Designing a minibinder against the phosphohistidine phosphatase SixA

The surface this binder covers on SixA, a phosphohistidine phosphatase from the Bacteroidota/Chlorobiota group, centres on an exposed strand near the C-terminus and takes in the tail beyond it and the neighbouring helices and loops. The binder has 68 residues, with a helix and four strands.

Target sequence: MHLWILRHGEALRPPHVDDADRPLSDVGMRQANAAAVAISKLEVLEEIWTSPLLRARQTSDAFARACTGVPVRVVEELAPGTRPRTIVDLLRTSQTKSVLLVTHEPLSSDLTSFLAAGDGSLHVEFTPCTLALLAFGRDIRKGGGIIRAFLPPEAILHQRITHRS

Starting binder: MEYKQFVIFVPAEDEKLYKALYKQAKKQAKRNGGNVYEDETEYELEDYEGKKVLYKSFVAEYPKEKEQ

A model of the two together, with the target as the first chain:
């Protein structure tokens, strides 16, 4: 089972716009498009789960375009303020083999640490459009995630997965 | 044995994060039949705003999965 954890792309902060309605910047759109192309070449996603906030939905739209036919699900718990265990419980009910989460800090870093180390000890911090890949055997559980990638958006452009013989 | 390789990039200035991720990766590799290699080369990557940032990386590799 592969779990991709992505922080939404860079977002604008226009005056008089509620936080939930802050859109991606032009840079954020380019970040999201690059990430979508990169992941689409690596595997076939079964589902995309996105925060309901506009910047996350816009990020996930790039994936819906690049990964034709992949269902996109708005998951309220991916909005700010959710604890990692809540996301783990939802993931355990879905039985998917490959899912992308589009969410926010601090949940992106807290979830990564919780799944990889079993607690908050890793102190990983996601910049906008930073991507982590965690692999699990049969069960998603705290401390059971194998970190397979941790890539800031500029590293995603280089796609540095190499095959060694 | 064939391996699938994965790369972890960390800002070169963030020594604490590098050590934490490297230690976790070594623990996971030991339990799962993998290996972890440090890359001594620092990488200068340009972000989307044109700022150049130095990164260190390490590679975690695991045996390729056998077909079911």
């Amino acid at each position: 089972m592969h779990l991709w954890i992505l922080r939404h792309g860079e977002a604008l902060r226009p005056p008089h716009v509620d936080d939930a309605d802050r859109p991606l910047s032009d840079v954020g759109m380019r970040q999201a498009n690059a990430a979508a192309v990169a992941i689409s070449k690596l595997e076939v996603l079964e589902e995309i789960w996105t925060s309901p906030l506009l910047r996350a939905r816009q990020t996930s739209d790039a994936f819906a375009r690049a990964c034709t036919g992949v269902p996109v699900r708005v998951v309220e718990e991916l909005a700010p303020g959710t604890r990692p265990r809540t996301i783990v419980d939802l993931l355990r009910t879905s039985q998917t083999k490959s899912v992308l989460l589009v969410t926010h800090e601090p949940l992106s870093s807290d979830l990564t640490s919780f799944l990889a180390a079993g607690d908050g000890s890793l102190h990983v911090e996601f910049t906008p459009c930073t991507l982590a890949l965690l692999a699990f055997g049969r069960d998603i559980r705290k401390g059971g995630g194998i970190i397979r990638a941790f890539l800031p958006p500029e590293a995603i452009l280089h796609q540095r997965i190499t095959h060694r013989s | 044995m064939e391996y699938k390789q994965f790369v972890i990039f960390v800002p070169a200035e963030d020594e604490k994060l590098y050590k934490a991720l490297y230690k976790q990766a070594k623990k996971q590799a030991k339990r799962n039949g993998g290996n972890v290699y440090e890359d001594e080369t620092e990488y200068e990557l340009e972000d989307y705003e044109g700022k150049k940032v130095l990164y260190k990386s390490f590679v975690a590799e695991y045996p390729k999965e056998k077909e079911q």

At the outset, the binder's first strand pairs with the target's strand at F150, and its helix lies against target L122, V124 and I146. The binder's third and fourth strands cover the region around target E154, and the loop between them reaches target V27. Every structure and binding outcome here is computed, and none comes from an experiment. Each step makes two swaps in the best design so far.

1. For the I8->W, Y48->K variant, the predicted interface is far worse than the starting one. Binder I8, on the first strand, normally rests on target F150, while the loop residue Y48 lies against target V27, R30, Q31, P153 and L157. The variant has no reliable pose to inspect. Tryptophan may crowd the strand, or lysine may be a poor substitute for a ring beside an arginine.

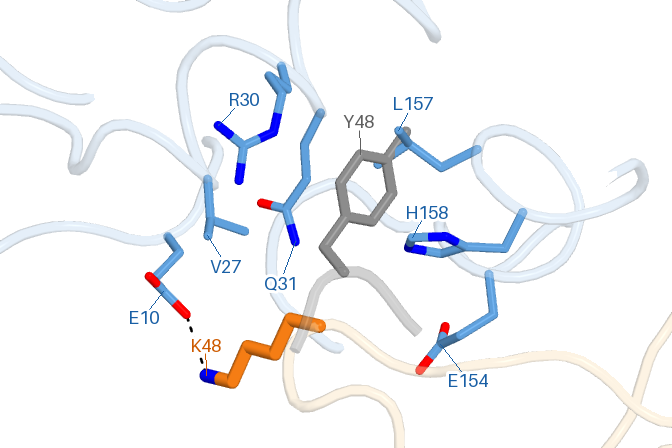
Binder Y48->K, with the old side chain gray, the new one orange and target residues blue, including V27, R30, Q31 and L157. Each close-up shows one of several predicted models, with close polar atoms joined by dashes; only those that persist from model to model count as bonds in the text.

2. With A20->S and Y55->G, predicted binding comes out much stronger than for the starting design. On the binder's helix, A20 only grazes target L122, whereas serine sits against target H123 and hydrogen-bonds to its backbone. On the fourth strand, glycine gives up the tyrosine's contacts with target P152 and E154. Binder F6 also picks up target L42, A149 and T162. The new hydroxyl may help, or removing the ring may let the binder settle. Both swaps are carried forward.

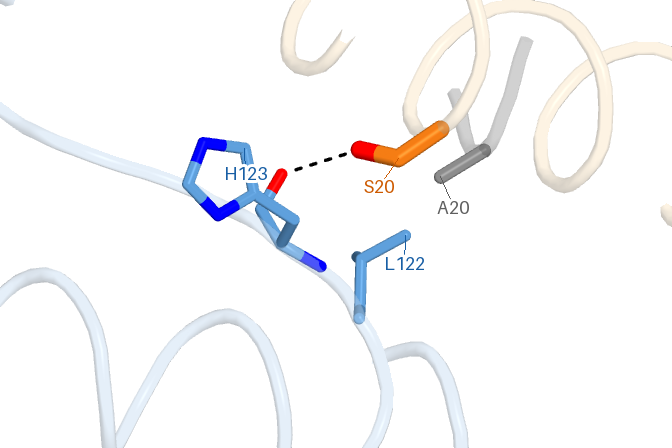
Binder A20->S beside target L122 and H123.

3. Modelled binding strength for the Q24->M, Y48->S variant seems far lower than for the best design so far. Methionine keeps the helix against target A117, L122 and I147 but cannot make the glutamine's hydrogen bond to the backbone of target A116. Serine only brushes the patch around target R30 that the tyrosine covers, and the binder shifts. Either loss could explain the drop.

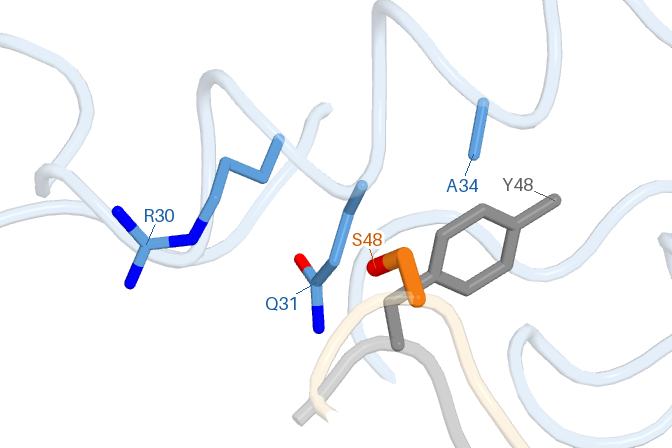
Binder Y48->S near target R30, Q31 and A34, with the old binder laid onto the new pose.

4. Think of L45->D with A60->K as a large downgrade to predicted binding. Binder L45, on the third strand, lies against target E154 and H158, and A60, on the fourth, hardly reaches target I147. The variant cannot be placed with confidence. Aspartate would plausibly be repelled by the target's glutamate, and lysine may not fit where alanine does.

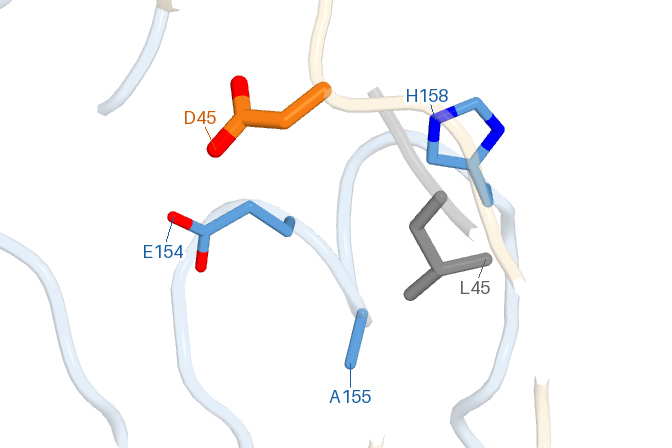
Binder L45->D, laid onto the earlier pose, with target E154, A155 and H158.

5. According to the prediction, the L17->Q, E49->H variant binds better than the best design so far. On the helix, glutamine keeps the leucine's contacts with target H123 and V124 and adds a hydrogen bond to the backbone of target E125. In the loop, histidine rests on target V27 and hydrogen-bonds to target E10, an acid likely to prefer it to another glutamate. Either swap could account for the gain, and both are kept.

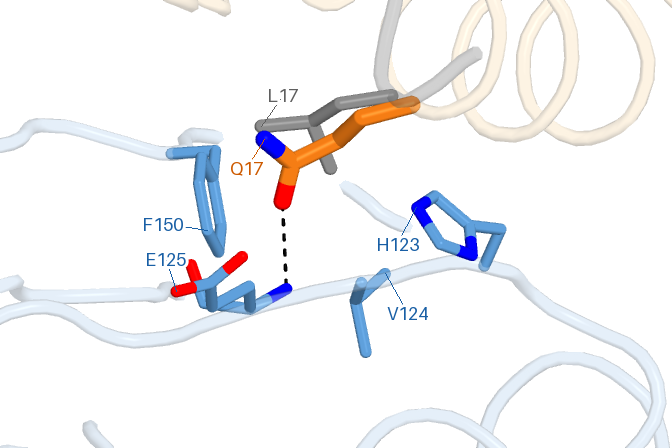
Binder L17->Q among target H123, V124, E125 and F150.

6. For the F6->M, I8->V variant, the computed interface binds worse. Both swaps are on the first strand. Binder F6 reaches target L42, L133, R148, A149 and T162, of which methionine retains only R148 and A149. Valine still meets target A149 and F150, as isoleucine does, so the missing ring looks the likelier cause.

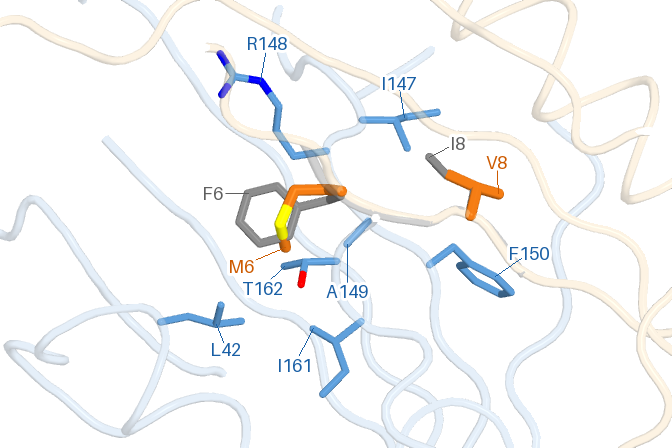
Binder F6->M and I8->V with target L42, R148, A149, F150 and T162.

7. With K16->E and Q17->K, modelled binding comes out weaker than for the best design so far. Both original helix residues lean on target H123, and that contact all but disappears. Binder K17 still hydrogen-bonds to the backbone of target E125 and touches target V124 and F150. The looser fit around the histidine may contribute, since the hydrogen bond survives.

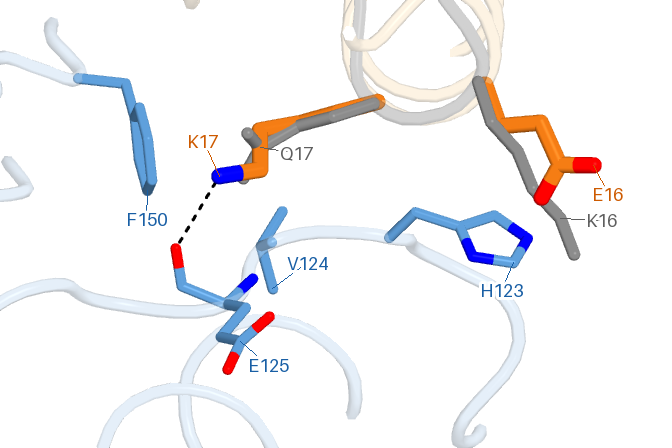
Binder K16->E and Q17->K beside target H123, V124, E125 and F150.

8. Predicted binding strength for the Q28->I, V59->K variant is far lower. From the helix, binder Q28 hydrogen-bonds to the target backbone at A116, G145 and I147. Isoleucine preserves the contact with target I146 but has no polar group to offer. On the fourth strand, lysine loses the valine's contact with target H163. Leaving those backbone groups without their amide partner is probably costly.

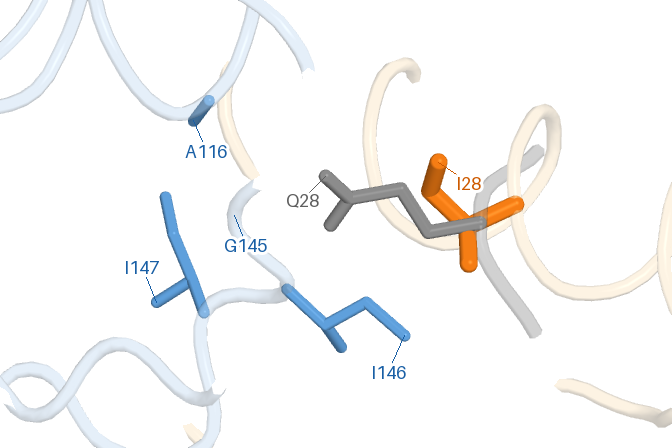
Binder Q28->I facing target A116, G145, I146 and I147.

9. Think of Q28->N with E61->W as a downgrade to computed binding. Asparagine keeps the amide and still touches target I146, yet the hydrogen bonds to the target backbone vanish again, presumably because it is a methylene too short. Binder position 61, on the fourth strand, makes no lasting target contact with either side chain. Reach seems to matter at position 28 along with polarity.

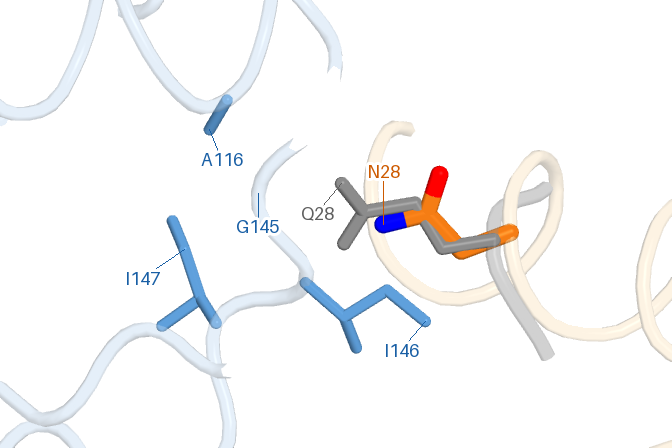
Binder Q28->N facing target A116, G145, I146 and I147.

10. The prediction has the V7->D, I8->V variant binding worse than the best design so far. Binder V7 makes backbone hydrogen bonds with target F150 and I161 and nestles against the target's tail from R160 to T162. Aspartate keeps only the bond to F150, while valine at position 8 loses target A149. A charged residue with little liking for strands probably holds the tail poorly.

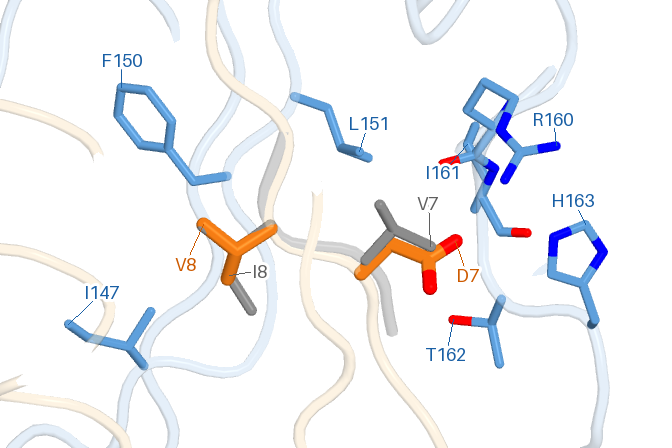
Binder V7->D and I8->V with target F150, R160, I161 and T162.

11. For the F6->L, F9->H variant, the interface is predicted to bind worse. Leucine reaches target L42, R148 and A149 but misses L133 and T162. Further along the first strand, histidine preserves the backbone pairing with target F150 and the contacts with P152 and A155, but loses R160. Both replacements offer less nonpolar surface than phenylalanine, which may be what the site is missing.

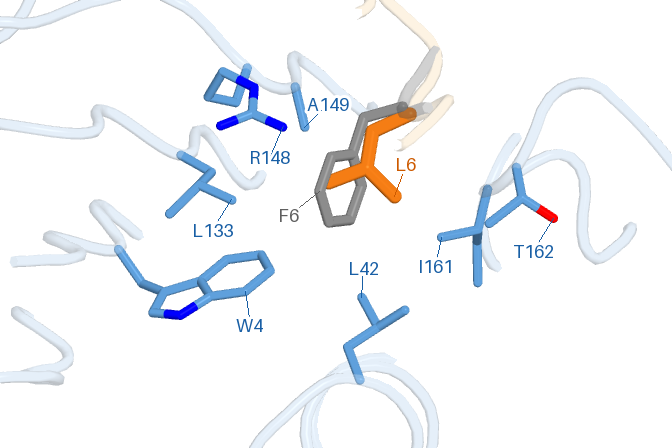
Binder F6->L among target W4, L42, L133, R148, A149 and T162.

12. With F6->M and E46->N, computed binding comes out much weaker. Methionine now touches only target I147 and R148, and binder K4 loses its backbone hydrogen bond to target R148. On the third strand, position 46 bonds to target H158 through its backbone, which asparagine does too. The contacts again point toward the lost ring, though a contribution from the change in charge cannot be excluded.

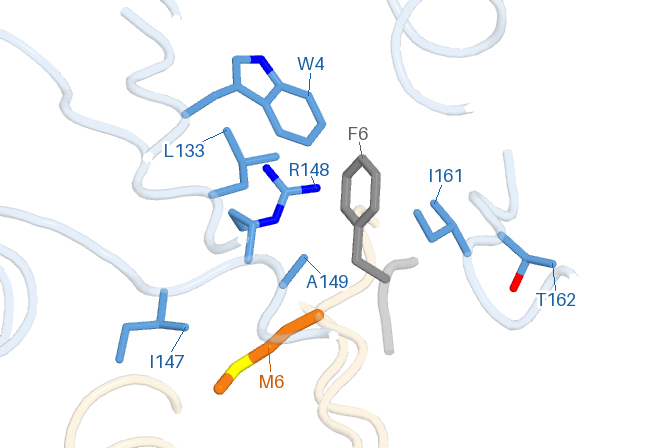
Binder F6->M among target L133, I147, R148, A149 and T162.

13. Expected binding strength for the S20->V, Y62->D variant is far lower than for the best design so far. Valine touches target L122 but lacks the hydroxyl to bond with the backbone of target H123. On the fourth strand, aspartate trades the tyrosine's packing against target I146 and R148 for a salt bridge to that arginine. The new charge pair apparently cannot make up for what the two swaps remove.

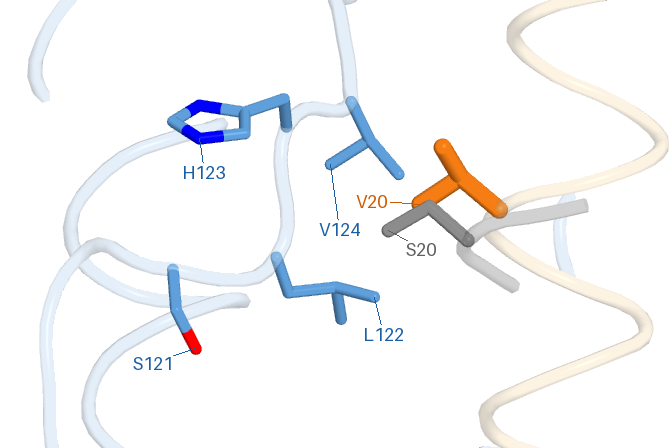
Binder S20->V beside target S121, L122, H123 and V124.

14. Think of Q17->M with Y43->Q as neutral for predicted binding, so the best design so far stands. Methionine loses target H123 and the hydrogen bond to target E125 but gains target F150. On the third strand, glutamine keeps the tyrosine's hydrogen bond to target R160 without its packing. Unless the swaps offset each other, neither the hydrogen bond at position 17 nor the ring at 43 is essential.

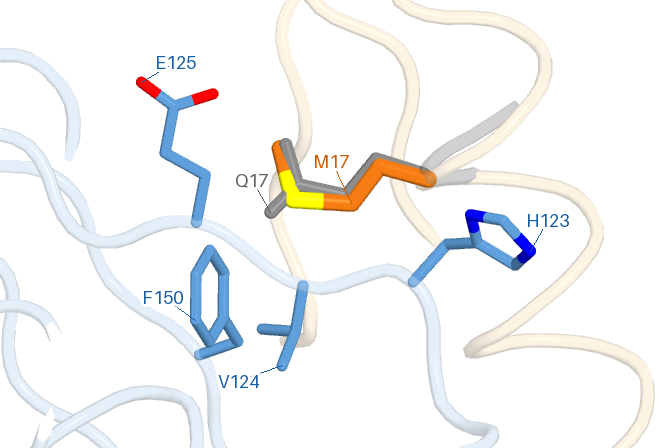
Binder Q17->M among target H123, V124, E125 and F150.

15. According to the prediction, the S20->L, V53->Y variant binds far worse. Before the swaps, binder S20 sits close against the backbone of target H123, and V53, on the fourth strand, touches target E154. No dependable pose emerges afterwards. Both replacements are larger, so crowding is a reasonable guess, and leucine also removes the serine's hydroxyl.

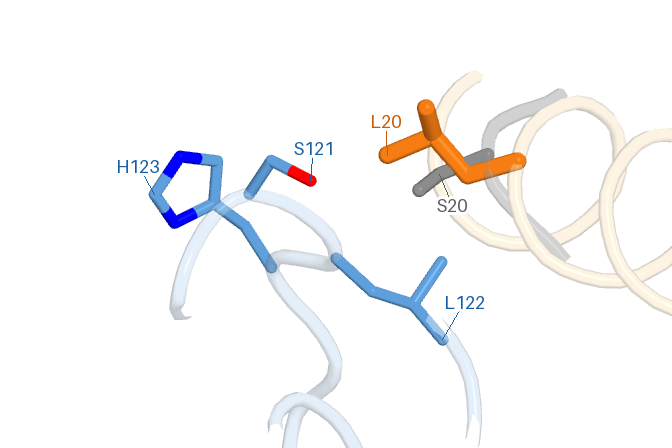
Binder S20->L beside target S121, L122 and H123.

16. For the Q5->I, Y43->F variant, the modelled interface binds worse. On the first strand, isoleucine stays against target H163 but loses target R164, including the glutamine's hydrogen bond to its backbone. Phenylalanine still lies on target R160 but has no hydroxyl to bond with it. Each swap removes a polar link to the target's tail, and either may be responsible.

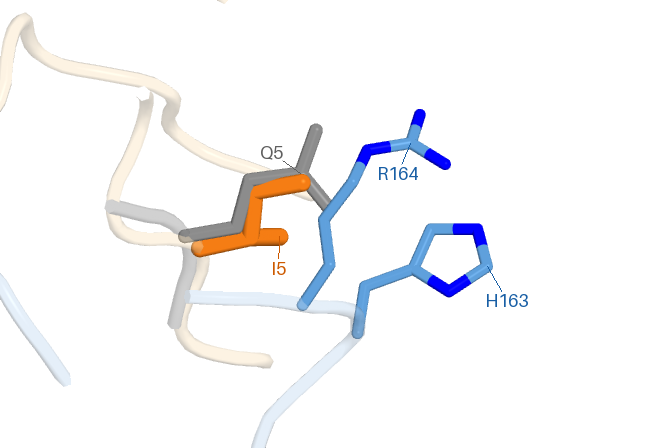
Binder Q5->I next to target H163 and R164.

17. With Y43->L and A60->G, predicted binding comes out weaker than for the best design so far. Leucine, like phenylalanine, touches target R160 without hydrogen-bonding to it. Glycine removes the alanine's glancing contact with target I147 and R148 and may loosen the binder's fourth strand. Set beside step 14, this suggests that a polar tip is the useful feature at position 43.

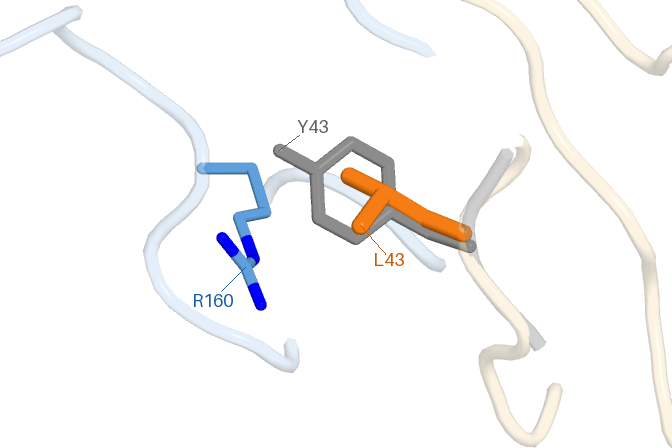
Binder Y43->L next to target R160.

18. Computed binding strength for the Y37->D, Y43->L variant seems far lower. This time leucine has no stable contact with target R160 at all. Binder Y37, on the second strand, only skims target H163 and R164, and aspartate loses even that. So marginal a contact hardly explains a larger drop than in step 17, although aspartate could be unsettling the binder's own sheet.

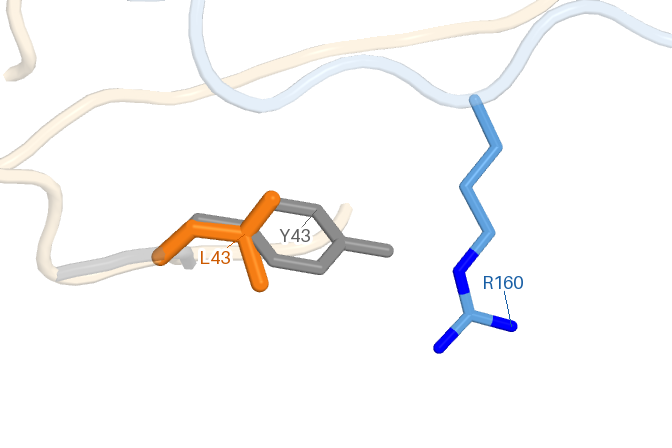
Binder Y43->L shown with target R160.

19. Think of K4->R with Q17->N as a large downgrade to expected binding. Early in the first strand, arginine loses the lysine's backbone hydrogen bond to target R148 and just grazes target L42. Asparagine keeps target V124 and the bond to target E125 but lets go of H123. Binder F6 also loses target L42, A149 and T162, so these conservative swaps may disturb how the first strand sits.

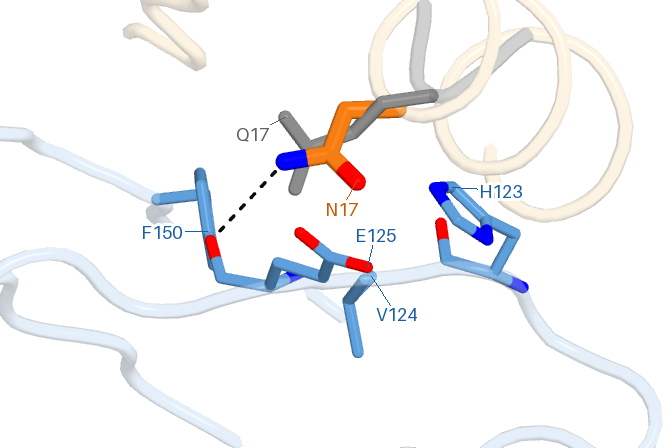
Binder Q17->N among target H123, V124, E125 and F150.

The best design overall is the one from step 5, carrying L17->Q, A20->S, E49->H and Y55->G. It is predicted to bind far better than the starting design, and its interface is modelled with confidence.

Final binder: MEYKQFVIFVPAEDEKQYKSLYKQAKKQAKRNGGNVYEDETEYELEDYHGKKVLGKSFVAEYPKEKEQ

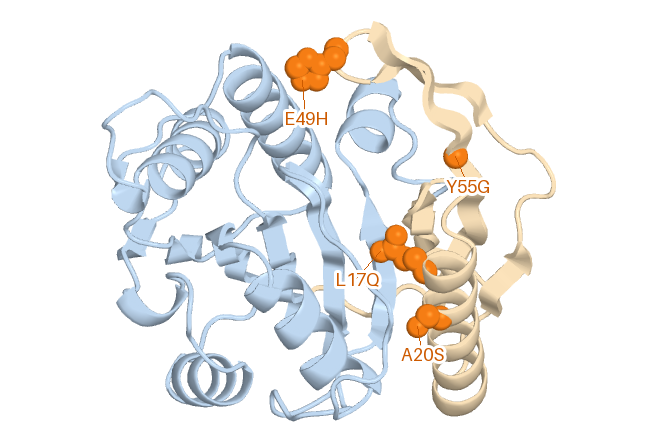
The whole final complex, with the target pale blue, the binder pale orange and the side chains that differ from the start as orange spheres.

Since the swaps come in pairs, the preferences at single positions are inferences. The predictions favor a first strand that pairs with the target backbone at F150 and I161 and carries nonpolar side chains, as in binder F6, V7, I8 and F9. The ring at position 6 has the most support, as it reaches target L42 and L133 together, which neither methionine nor leucine does.

On the binder's helix, they favor polar side chains of the right length to meet the target's backbone: a small serine at 20 and glutamines at 24 and 28. Position 17 appears to accept glutamine or methionine. Elsewhere on the binder, they favor a hydrogen-bonding partner for target R160 at 43, leucine at 45, histidine facing target E10 at 49, and tyrosines lying against the target at 48 and 62. The tyrosine at 55 can go.

The changes to avoid, on these predictions, are replacing the polar groups at binder positions 20, 24, 28 or 43 with nonpolar ones, shortening Q28, removing the rings at 6, 48 or 62, and putting aspartate into the strands where they meet the target.